Interviewer: The target is a bacterial response regulator receiver protein: MKKILLVDDSRFVRNTTKKLLIELGYDDSIIYEASTGEEAITIHEKERPDFIFLDLLMPGMGGEEALRQIREKDKDCYISILSSNFQKPVQERVLQSGANLFIEKNINAQKIKEVITAYDSTR

The starting binder is an antibody Fv: VH: QVQLVQSGAEVKKPGASVKVSCRASGYISDRYAISWVRQAPGQGLEWMGWIVPINGFADYSQKLQGRVTMTTDTSTNTVYMELRTLQSDDTAVYYCARFVEGRDGRGSHPGLDVWGQGTTVTVSS VL: DVVMTQSPLSLPVTLGQPASISCRSSQSLVNSLGNTHLNWFQQGPGQSPRRLIYKASNRASGVPDRFSGSGSGTDFTLKISRVEAEDVGVYYCMQDLEDGLTFGGGTKVEIK

This is the structural model for those sequences.
């Protein structure tokens, strides 16, 4: 993971995720941040990140629509969905829309390690 | 209603540490932080950092990085700010204040919405 | 760091007259959603600060309607339409757009 995009409307969640990535050895990665789906699409077009952490619930364009638009243009980037919503239909829908992983939005070192392991298995 | 109640005044010598507590009443979520802001006598407000109480993650001002540590005890809804290697220019009133992002389901509006009563820390030899 | 500059530093006012306080930021305080991250606080003598205005122009709960905030981008104003004795104290602007909150230097309002 060289280019990572963190998409969440909470600066606290983005800062927590960034700190965990640095602690887990990704201090050499370029970490981009977006607080809306619209920003995520703009940054994706410009920077073409290898990895995206994508929140579903954001003001404006939500995470599901951002996922759909990104996948129209990029089949290769790894997209992990972060959600407080654990409902099975939501999980199934986003995976069918091209998300690689769905994880609970209780971000900690173990969750980030699980994401990294899943990502590495596809390389 | 959220209230923030701080520990009492402290008198310290140069080189010592001080640890100030801030107990919050009310809802805890990952969508708010407790900020620490200090005010030296006759001076303005200086942000020191904040901590997200639910997960214990903190960010510190660049000026104070390395000297300040913030911690949380979720069982008592209390956060702590510890400032080490005190010097006389650390003499100030230390405030905790709640920072919200404005999407809290409790009707909160973004910014520093609730302030503690302040804790006077005097550093003198 | 976002630098917040207030003027005047001291503002003597006559009871019942209007007052106006200026705040300027070193960069735009508008986020990608169009929200302006400018706040105003009042600190009475010997008291903790209290929030007056959030998002540049919205009064916090319990703040009298004689207080109003305005401005855009980098230039902001707090107005008191008719100053009352309880309005004495120091007023601060603050930005919360960037991590690392920063305050203006303060404006002391006193009755002359």
């Amino acid at each position: 993971m060289k280019k990572i995009l963190l998409v969440d409307d909470s600066r606290f969640v983005r800062n927590t995720t960034k700190k965990l990535l640095i602690e887990l050895g990704y201090d050499d990665s370029i970490i981009y941040e977006a607080s809306t789906g619209e920003e995520a699409i703009t940054i994706h077009e410009k920077e073409r990140p290898d990895f995206i952490f994508l929140d579903l619930l954001m003001p404006g364009m939500g995470g599901e629509e951002a996922l759909r638009q990104i996948r129209e243009k990029d089949k290769d980037c790894y997209i992990s969905i972060l959600s407080s919503n654990f409902q099975k239909p939501v999980q199934e829908r986003v995976l069918q829309s091209g998300a690689n992983l769905f994880i609970e939005k209780n971000i900690n070192a173990q969750k980030i390690k699980e994401v990294i392991t899943a990502y590495d298995s596809t390389r | 209603q959220v209230q923030l109640v701080q520990s009492g005044a402290e008198v310290k010598k140069p080189g010592a540490s001080v640890k100030v507590s801030c107990r919050a009443s009310g809802y805890i979520s990952d969508r708010y932080a407790i900020s620490w802001v200090r005010q030296a006598p006759g001076q303005g407000l200086e942000w020191m950092g904040w901590i997200v109480p639910i997960n214990g993650f903190a960010d510190y001002s660049q000026k104070l990085q390395g000297r300040v540590t913030m911690t949380t005890d979720t069982s008592t809804n209390t956060v702590y700010m510890e400032l080490r290697t005190l010097q006389s220019d650390d003499t100030a009133v230390y405030y905790c204040a709640r920072f919200v992002e404005g999407r809290d389901g409790r009707g909160s509006h973004p910014g520093l919405d609730v302030w503690g009563q302040g804790t006077t820390v005097t550093v003198s030899s | 760091d976002v630098v917040m500059t207030q003027s005047p530093l001291s503002l003597p006012v006559t009871l019942g007259q209007p007052a106006s306080i200026s705040c300027r930021s070193s960069q735009s305080l508008v986020n990608s959603l169009g929200n302006t991250h400018l706040n105003w606080f009042q600190q009475g003598p010997g008291q903790s600060p209290r929030r007056l205005i959030y998002k540049a122009s919205n009064r916090a709960s319990g703040v009298p309607d004689r207080f109003s905030g305005s401005g855009s981008g980098t230039d902001f104003t707090l107005k008191i339409s008719r100053v009352e004795a309880e309005d004495v104290g120091v007023y601060y602007c603050m930005q919360d757009l960037e991590d690392g909150l920063t305050f203006g230097g303060g404006t002391k309002v006193e009755i002359k």

How does it sit on the target?

Designer: Every structure and binding change here is computed rather than measured. H: and L: mark the binder's heavy and light chains, numbered sequentially, and target residues have no prefix.

H:Ala33, H:Trp50, H:Val52, H:Phe99 and H:Glu101 gather around Phe12, on a target helix. Neighbouring Arg11 forms a salt bridge with L:Asp99 and hydrogen bonds with the backbone of CDR-L3. H:Arg31 and H:Arg103 pair with Asp9, while H:Asp59 pairs with Lys19.

Interviewer: Is the mutant with H:A33T, L:S32Q and L:L97I a stronger or weaker binder?

Designer: Much weaker, by prediction, with no reliable pose. In the parent sequence, H:Ala33 touches Phe12, L:Ser32 hydrogen-bonds to Ser35 and Glu39, and the L:Leu97 backbone binds Arg11. Larger or differently branched side chains may crowd these sites. The parent sequence stays.

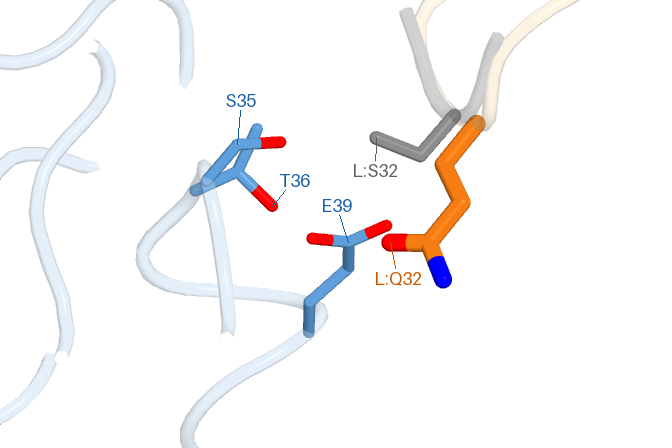
L:S32Q overlaid on the parent pose near Ser35, Thr36 and Glu39, with the old side chain gray, the new one orange and target residues blue. Only one of the repeated predictions is pictured each time, with dashes for its possible hydrogen bonds; only those that persist from model to model count as bonds in the text.

Interviewer: Were the binder to carry H:R103K and L:L33F, how would it fare?

Designer: Likely worse than the parent sequence. Lysine still touches Asp9 but loses arginine's salt bridge, and phenylalanine keeps leucine's contact with Thr36. Both lose their packing against Pro59, so preserving charge or hydrophobicity seems insufficient when the shape changes.

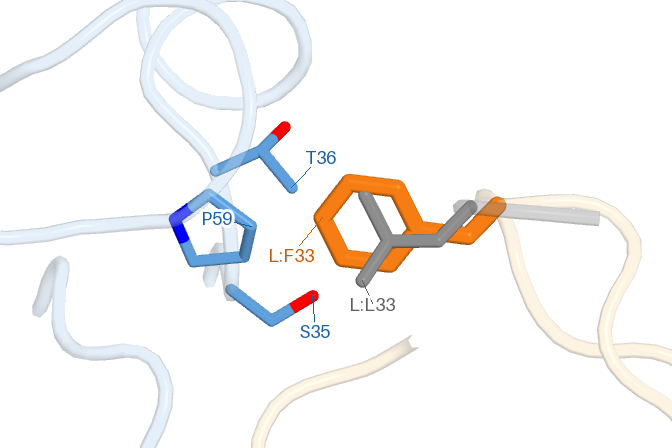
L:L33F beside Ser35, Thr36 and Pro59.

Interviewer: Would H:R31D with L:D99F disrupt binding?

Designer: Yes, predicted binding falls. H:Asp31 touches Phe12 instead of pairing with Asp9, and L:Phe99 rests on Asn15 without aspartate's hydrogen bond there or its bridge to Arg11. H:Glu101 picks up a bridge to Arg11, apparently too little compensation.

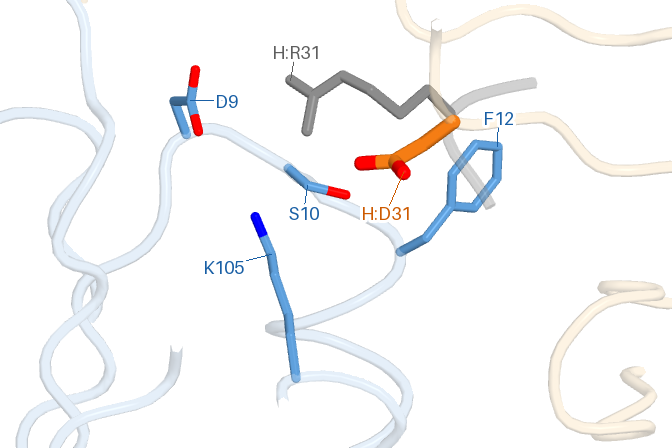
H:R31D beside Asp9, Ser10, Phe12 and Lys105.

Interviewer: Is the mutant with H:V52W and H:D59E stronger or weaker?

Designer: Far weaker in the prediction, and its placement is uncertain. Tryptophan may be too bulky for valine's spot against Phe12, and the longer glutamate may shift the pairing with Lys19. Either could be responsible.

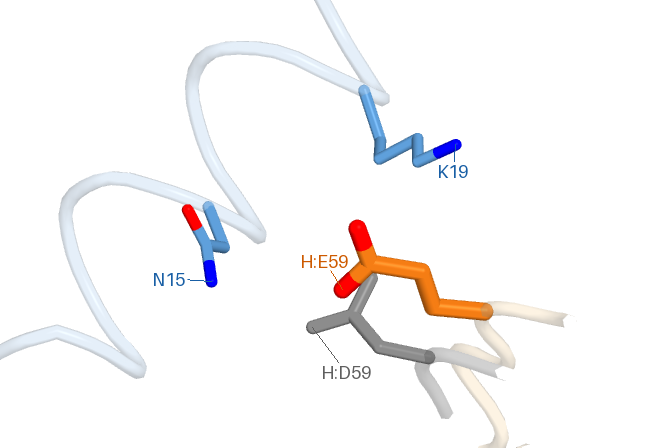
H:D59E beside Asn15 and Lys19.

Interviewer: How would the binder fare with H:E101S and L:D96Y?

Designer: Likely far worse, with no dependable pose. H:Glu101 normally hydrogen-bonds to Ser10 and the Arg11 backbone while lying against Phe12, and serine is probably too short for that. L:Asp96 binds Arg11 through its backbone, but tyrosine also removes a negative charge near that arginine.

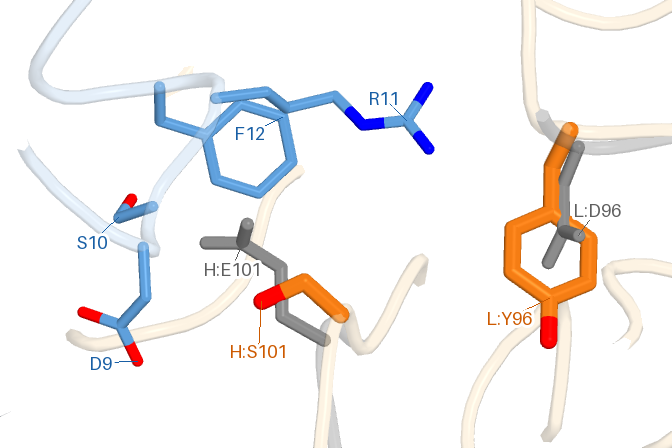
H:E101S and L:D96Y overlaid on the parent pose near Ser10, Arg11 and Phe12.

Interviewer: Would H:R31M, H:A33L and H:E101F disrupt binding?

Designer: Yes, severely, as modelled, leaving no trustworthy arrangement. Hydrophobic side chains cannot supply the salt bridge to Asp9 or glutamate's hydrogen bonds at the start of the helix, and leucine may crowd Phe12.

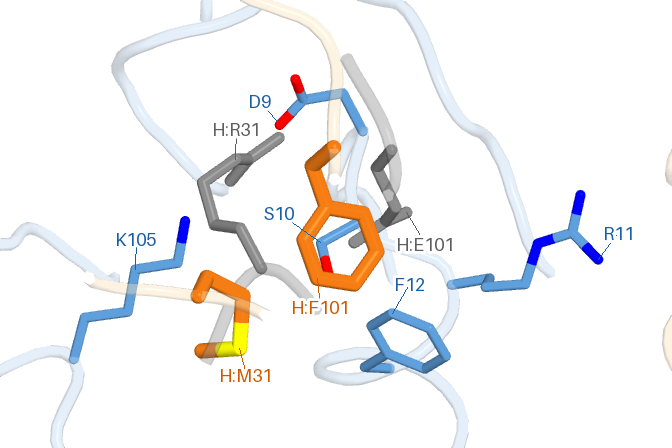
H:R31M and H:E101F overlaid on the parent pose near Asp9, Ser10, Arg11 and Phe12.

Interviewer: Does H:F57W with L:D96E make a stronger or weaker binder?

Designer: A stronger one, by prediction. H:Phe57 lies against Thr16, Lys19 and Leu20, whereas tryptophan's larger ring covers Phe12, Asn15 and Lys19. L:Glu96, one carbon longer, keeps its backbone bond to Arg11 and adds a salt bridge, and H:Glu101 bridges to Arg11 too. These gains seem to outweigh the backbone bonds lost at H:Ala58 and L:Leu97. Both mutations enter the parent sequence.

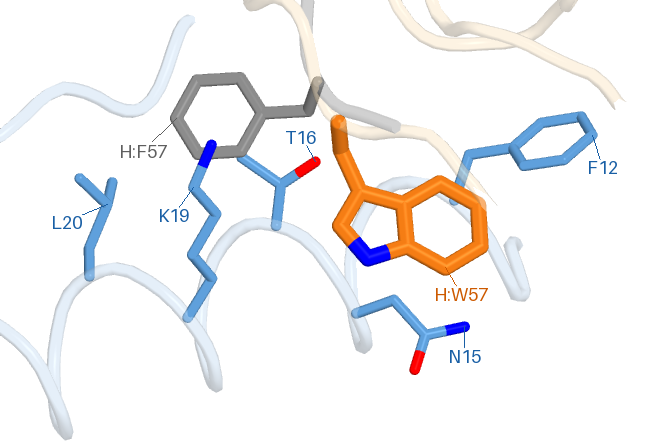
H:F57W among Phe12, Asn15, Thr16, Lys19 and Leu20.

Interviewer: Were this new parent to carry H:W50M and L:D99W, how would it fare?

Designer: Likely much worse, without a settled pose. H:Trp50 offers a broad ring to both Arg11 and Phe12, which flexible methionine probably cannot match. L:Asp99 now only grazes Arg11, though a tryptophan there might still get in the way.

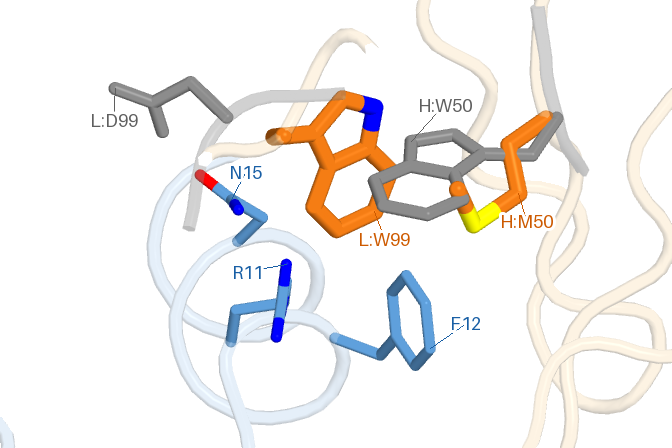
L:D99W and H:W50M overlaid on the parent pose near Arg11, Phe12 and Asn15.

Interviewer: Would H:W50Y, H:V52K and L:L33R disrupt binding?

Designer: Yes, the predicted loss is large and the pose unreliable. Tyrosine shrinks the ring against Arg11 and Phe12. The other mutations put charges where valine meets Phe12 and leucine meets Thr36 and Pro59, and burying those charges could be costly.

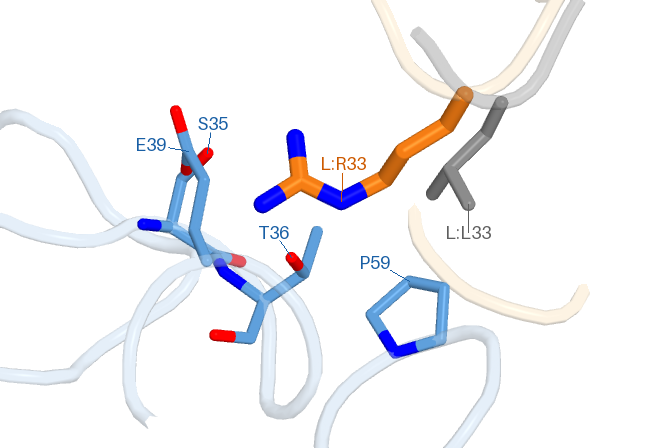
L:L33R overlaid on the parent pose near Thr36, Glu39 and Pro59.

Interviewer: Is the mutant with H:P53L and H:N55T stronger or weaker?

Designer: Stronger, as computed, although the local contacts don't explain it. Neither residue at H:53 steadily touches the target, and threonine keeps asparagine's hydrogen bond and packing with Thr16. Elsewhere, H:Asp30 gains contact with Asn106 and a hydrogen bond to the Ile107 backbone, and H:Arg31 meets Ser10. Perhaps altering CDR-H2 lets CDR-H1 settle closer. Both mutations are kept.

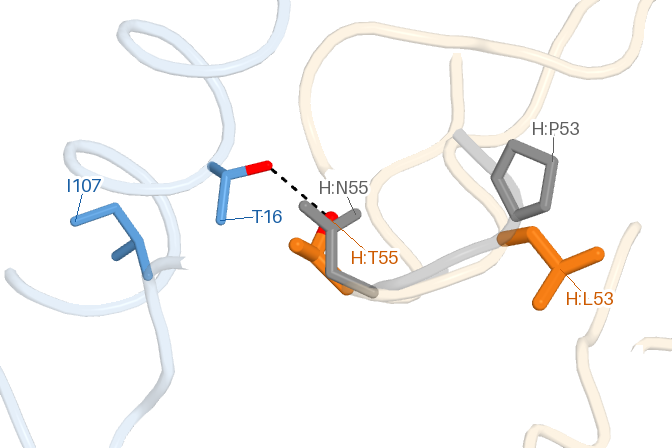
H:N55T and H:P53L with Thr16 and Ile107.

Interviewer: How would the binder fare with the reversions H:T55N, H:W57F and L:E96D?

Designer: Likely far worse than the parent sequence. Asparagine now only brushes Thr16, phenylalanine leaves Phe12, and aspartate loses the bridge to Arg11. H:Asp30 also lets go of Asn106 and Ile107, though some original contacts with Lys19 and Arg11 return. Only H:P53L remains in this mutant, so it evidently cannot sustain the gains alone.

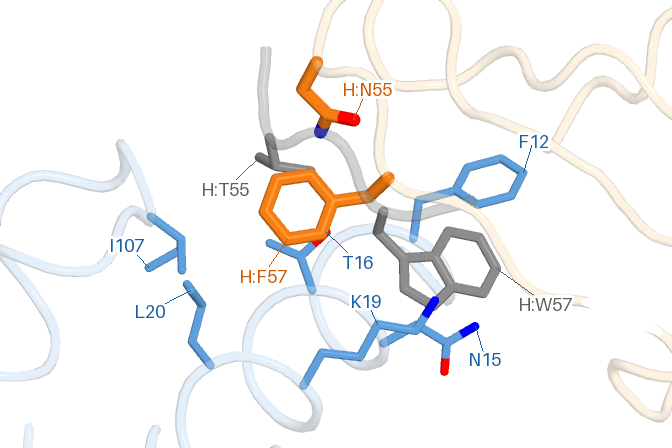
H:W57F and H:T55N near Phe12, Asn15, Thr16, Lys19 and Leu20.

Interviewer: Would H:R31Q, H:F99Y and H:E101A disrupt binding?

Designer: Yes, a steep drop is predicted, with no clear placement. In this parent, H:Arg31 pairs with Asp8, Asp9 and Asp55, which neutral glutamine cannot do. Alanine removes glutamate's polar hold on Ser10 and Arg11, and tyrosine adds a hydroxyl to the ring touching Arg11 and Phe12. Their shares cannot be separated.

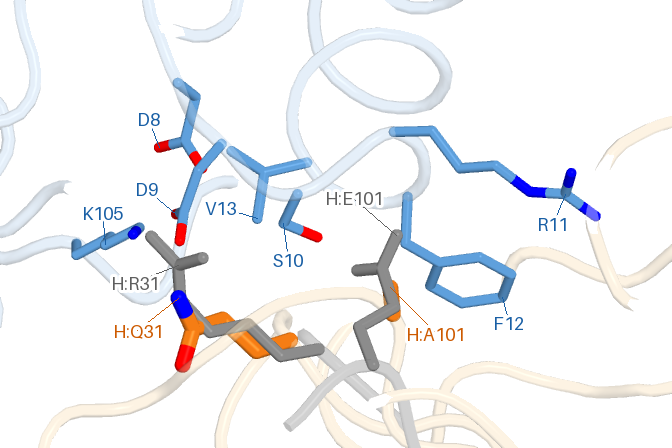
H:R31Q and H:E101A near Asp8, Asp9, Ser10, Arg11 and Phe12.

Interviewer: Is the mutant with H:R31D, H:Y32P and L:E98R stronger or weaker?

Designer: Weaker, by prediction. None of the new residues keeps a steady contact. The acidic cluster that pairs with H:Arg31 plausibly repels aspartate, and the faint contacts of H:Tyr32 with Phe12 and L:Glu98 with Arg11 vanish. Proline may also distort CDR-H1, since H:Asp30 loses Asn106 and Ile107.

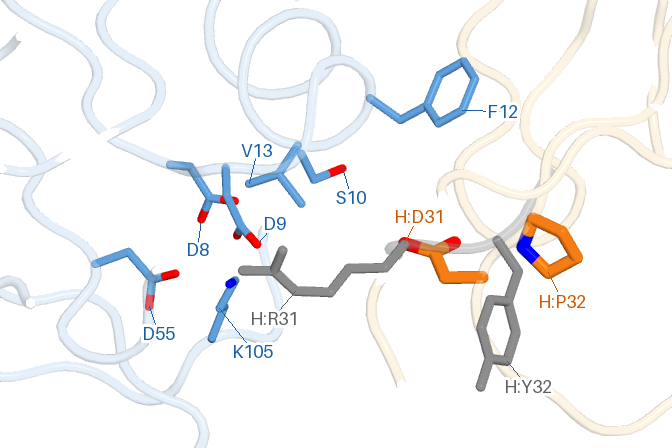
H:R31D and H:Y32P near Asp8, Asp9, Phe12 and Asp55.

Interviewer: Were the binder to carry H:G105V, H:P110V and L:L97T, how would it fare?

Designer: Likely better. H:Val105 rests against Ser84 and Asn85, a loop that glycine does not steadily reach, while H:110 stays out of regular contact. L:Thr97 turns a glancing contact with Arg11 into a hydrogen bond from its own backbone. CDR-H3 also gains backbone bonds to Asp9 and Ser10, although H:Glu101 loses its side-chain bond to Ser10 and L:Glu96 its salt bridge. The wider footprint may explain the gain, and all three mutations join the parent sequence.

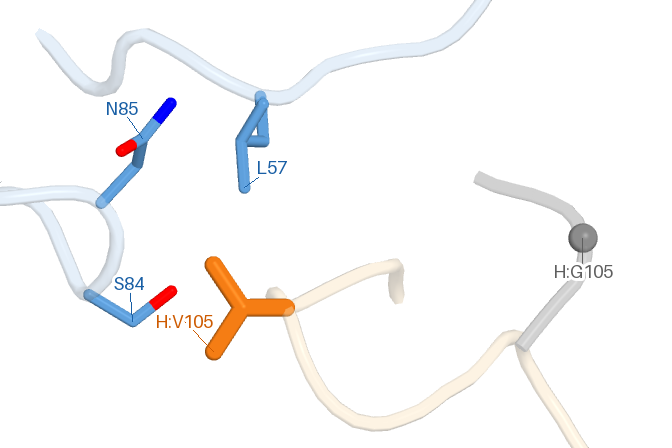
H:G105V near Leu57, Ser84 and Asn85, with the old binder overlaid on the new pose.

Interviewer: Would H:D30Y, H:I54V and L:T97S disrupt binding?

Designer: Yes, modelled binding weakens. Tyrosine trades aspartate's hydrogen bonds with Asn106 and Ile107 for contacts with Val13, Lys105 and Ser84, while H:Val105 loses Ser84. The shorter H:Val54 gives up Asn106. Serine preserves the backbone bond to Arg11, so releasing the Asn106 loop looks the likelier cause.

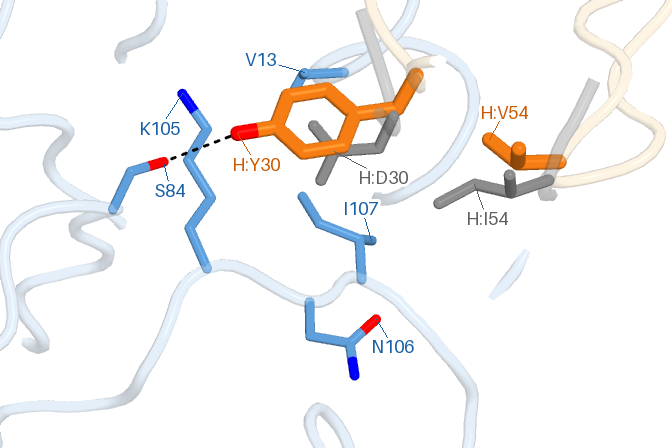
H:D30Y and H:I54V near Val13, Ser84, Lys105, Asn106 and Ile107.

Interviewer: Is the mutant with H:G102S, L:S32F and L:E98D stronger or weaker?

Designer: Weaker, as computed. Phenylalanine touches Thr36 but forfeits serine's hydrogen bond to Glu39. H:Ser102 loses glycine's faint contact with Asp9, and its neighbours lose their backbone bonds to Asp9 and Ser10, perhaps because that turn needs glycine's flexibility. L:Asp98 pairs with Arg11 as well as Arg14, and H:Arg103 with Asp9, so extra salt bridges do not guarantee improvement.

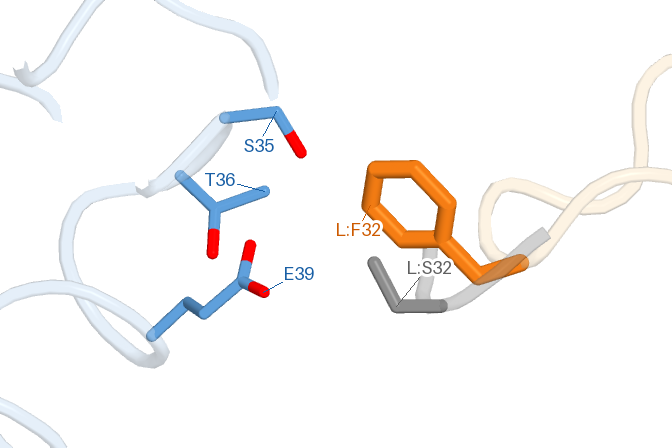
L:S32F beside Ser35, Thr36 and Glu39.

Interviewer: How would the binder fare with H:W57F and L:S32T?

Designer: Likely far worse. Phenylalanine again abandons Phe12 and Asn15 for Thr16 and Leu20, and H:Thr55 loses its hydrogen bond to Thr16. L:Thr32 scarcely reaches Glu39, despite keeping a hydroxyl. Salt bridges return at Lys19 and Arg11 without rescuing the mutant.

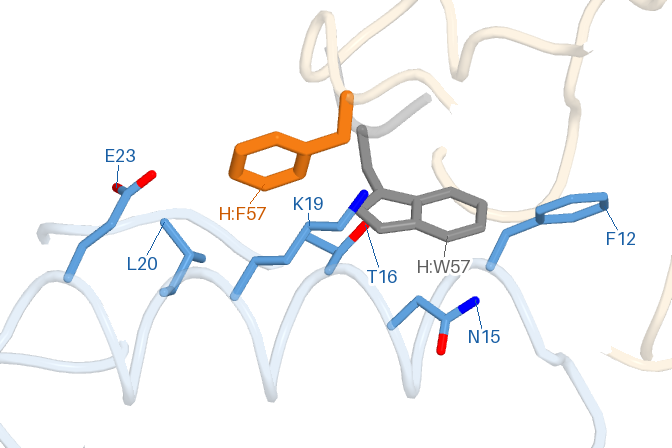
H:W57F among Phe12, Asn15, Thr16, Lys19 and Leu20.

Interviewer: Which design is best overall?

Designer: The one carrying H:P53L, H:N55T, H:F57W, H:G105V, H:P110V, L:D96E and L:L97T. It has a confidently modelled interface and is predicted to bind far better than the start.

Its sequence is: VH: QVQLVQSGAEVKKPGASVKVSCRASGYISDRYAISWVRQAPGQGLEWMGWIVLITGWADYSQKLQGRVTMTTDTSTNTVYMELRTLQSDDTAVYYCARFVEGRDVRGSHVGLDVWGQGTTVTVSS VL: DVVMTQSPLSLPVTLGQPASISCRSSQSLVNSLGNTHLNWFQQGPGQSPRRLIYKASNRASGVPDRFSGSGSGTDFTLKISRVEAEDVGVYYCMQETEDGLTFGGGTKVEIK

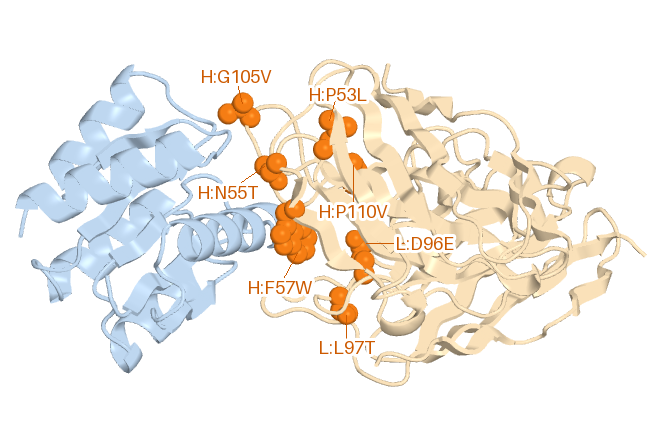
The whole final complex, with the target pale blue, the binder pale orange and side chains that differ from the start as orange spheres.

Interviewer: What does this target want from a binder?

Designer: The mutations come in groups, so individual preferences are inferences. The predictions favor a snug enclosure for Phe12, made of aromatic H:Trp50, H:Trp57 and H:Phe99 with small H:Ala33 and H:Val52. They favor H:Glu101 against Ser10 and Arg11, and an acidic CDR-L3 that offers its backbone to Arg11 and L:Glu98 to Arg14.

Around that core, they favor H:Arg31 near the acidic cluster, H:Asp30 and H:Ile54 on the Asn106 loop, small hydroxyl residues at H:55 and L:32 for Thr16 and Glu39, and aliphatic packing from H:Val105 and L:Leu33.

They disfavor bulk or charge at the small positions beside Phe12, replacing H:Glu101 or H:Arg31, and shrinking either tryptophan. Even conservative swaps deserve caution, because reach and shape appear to matter here as much as chemical class.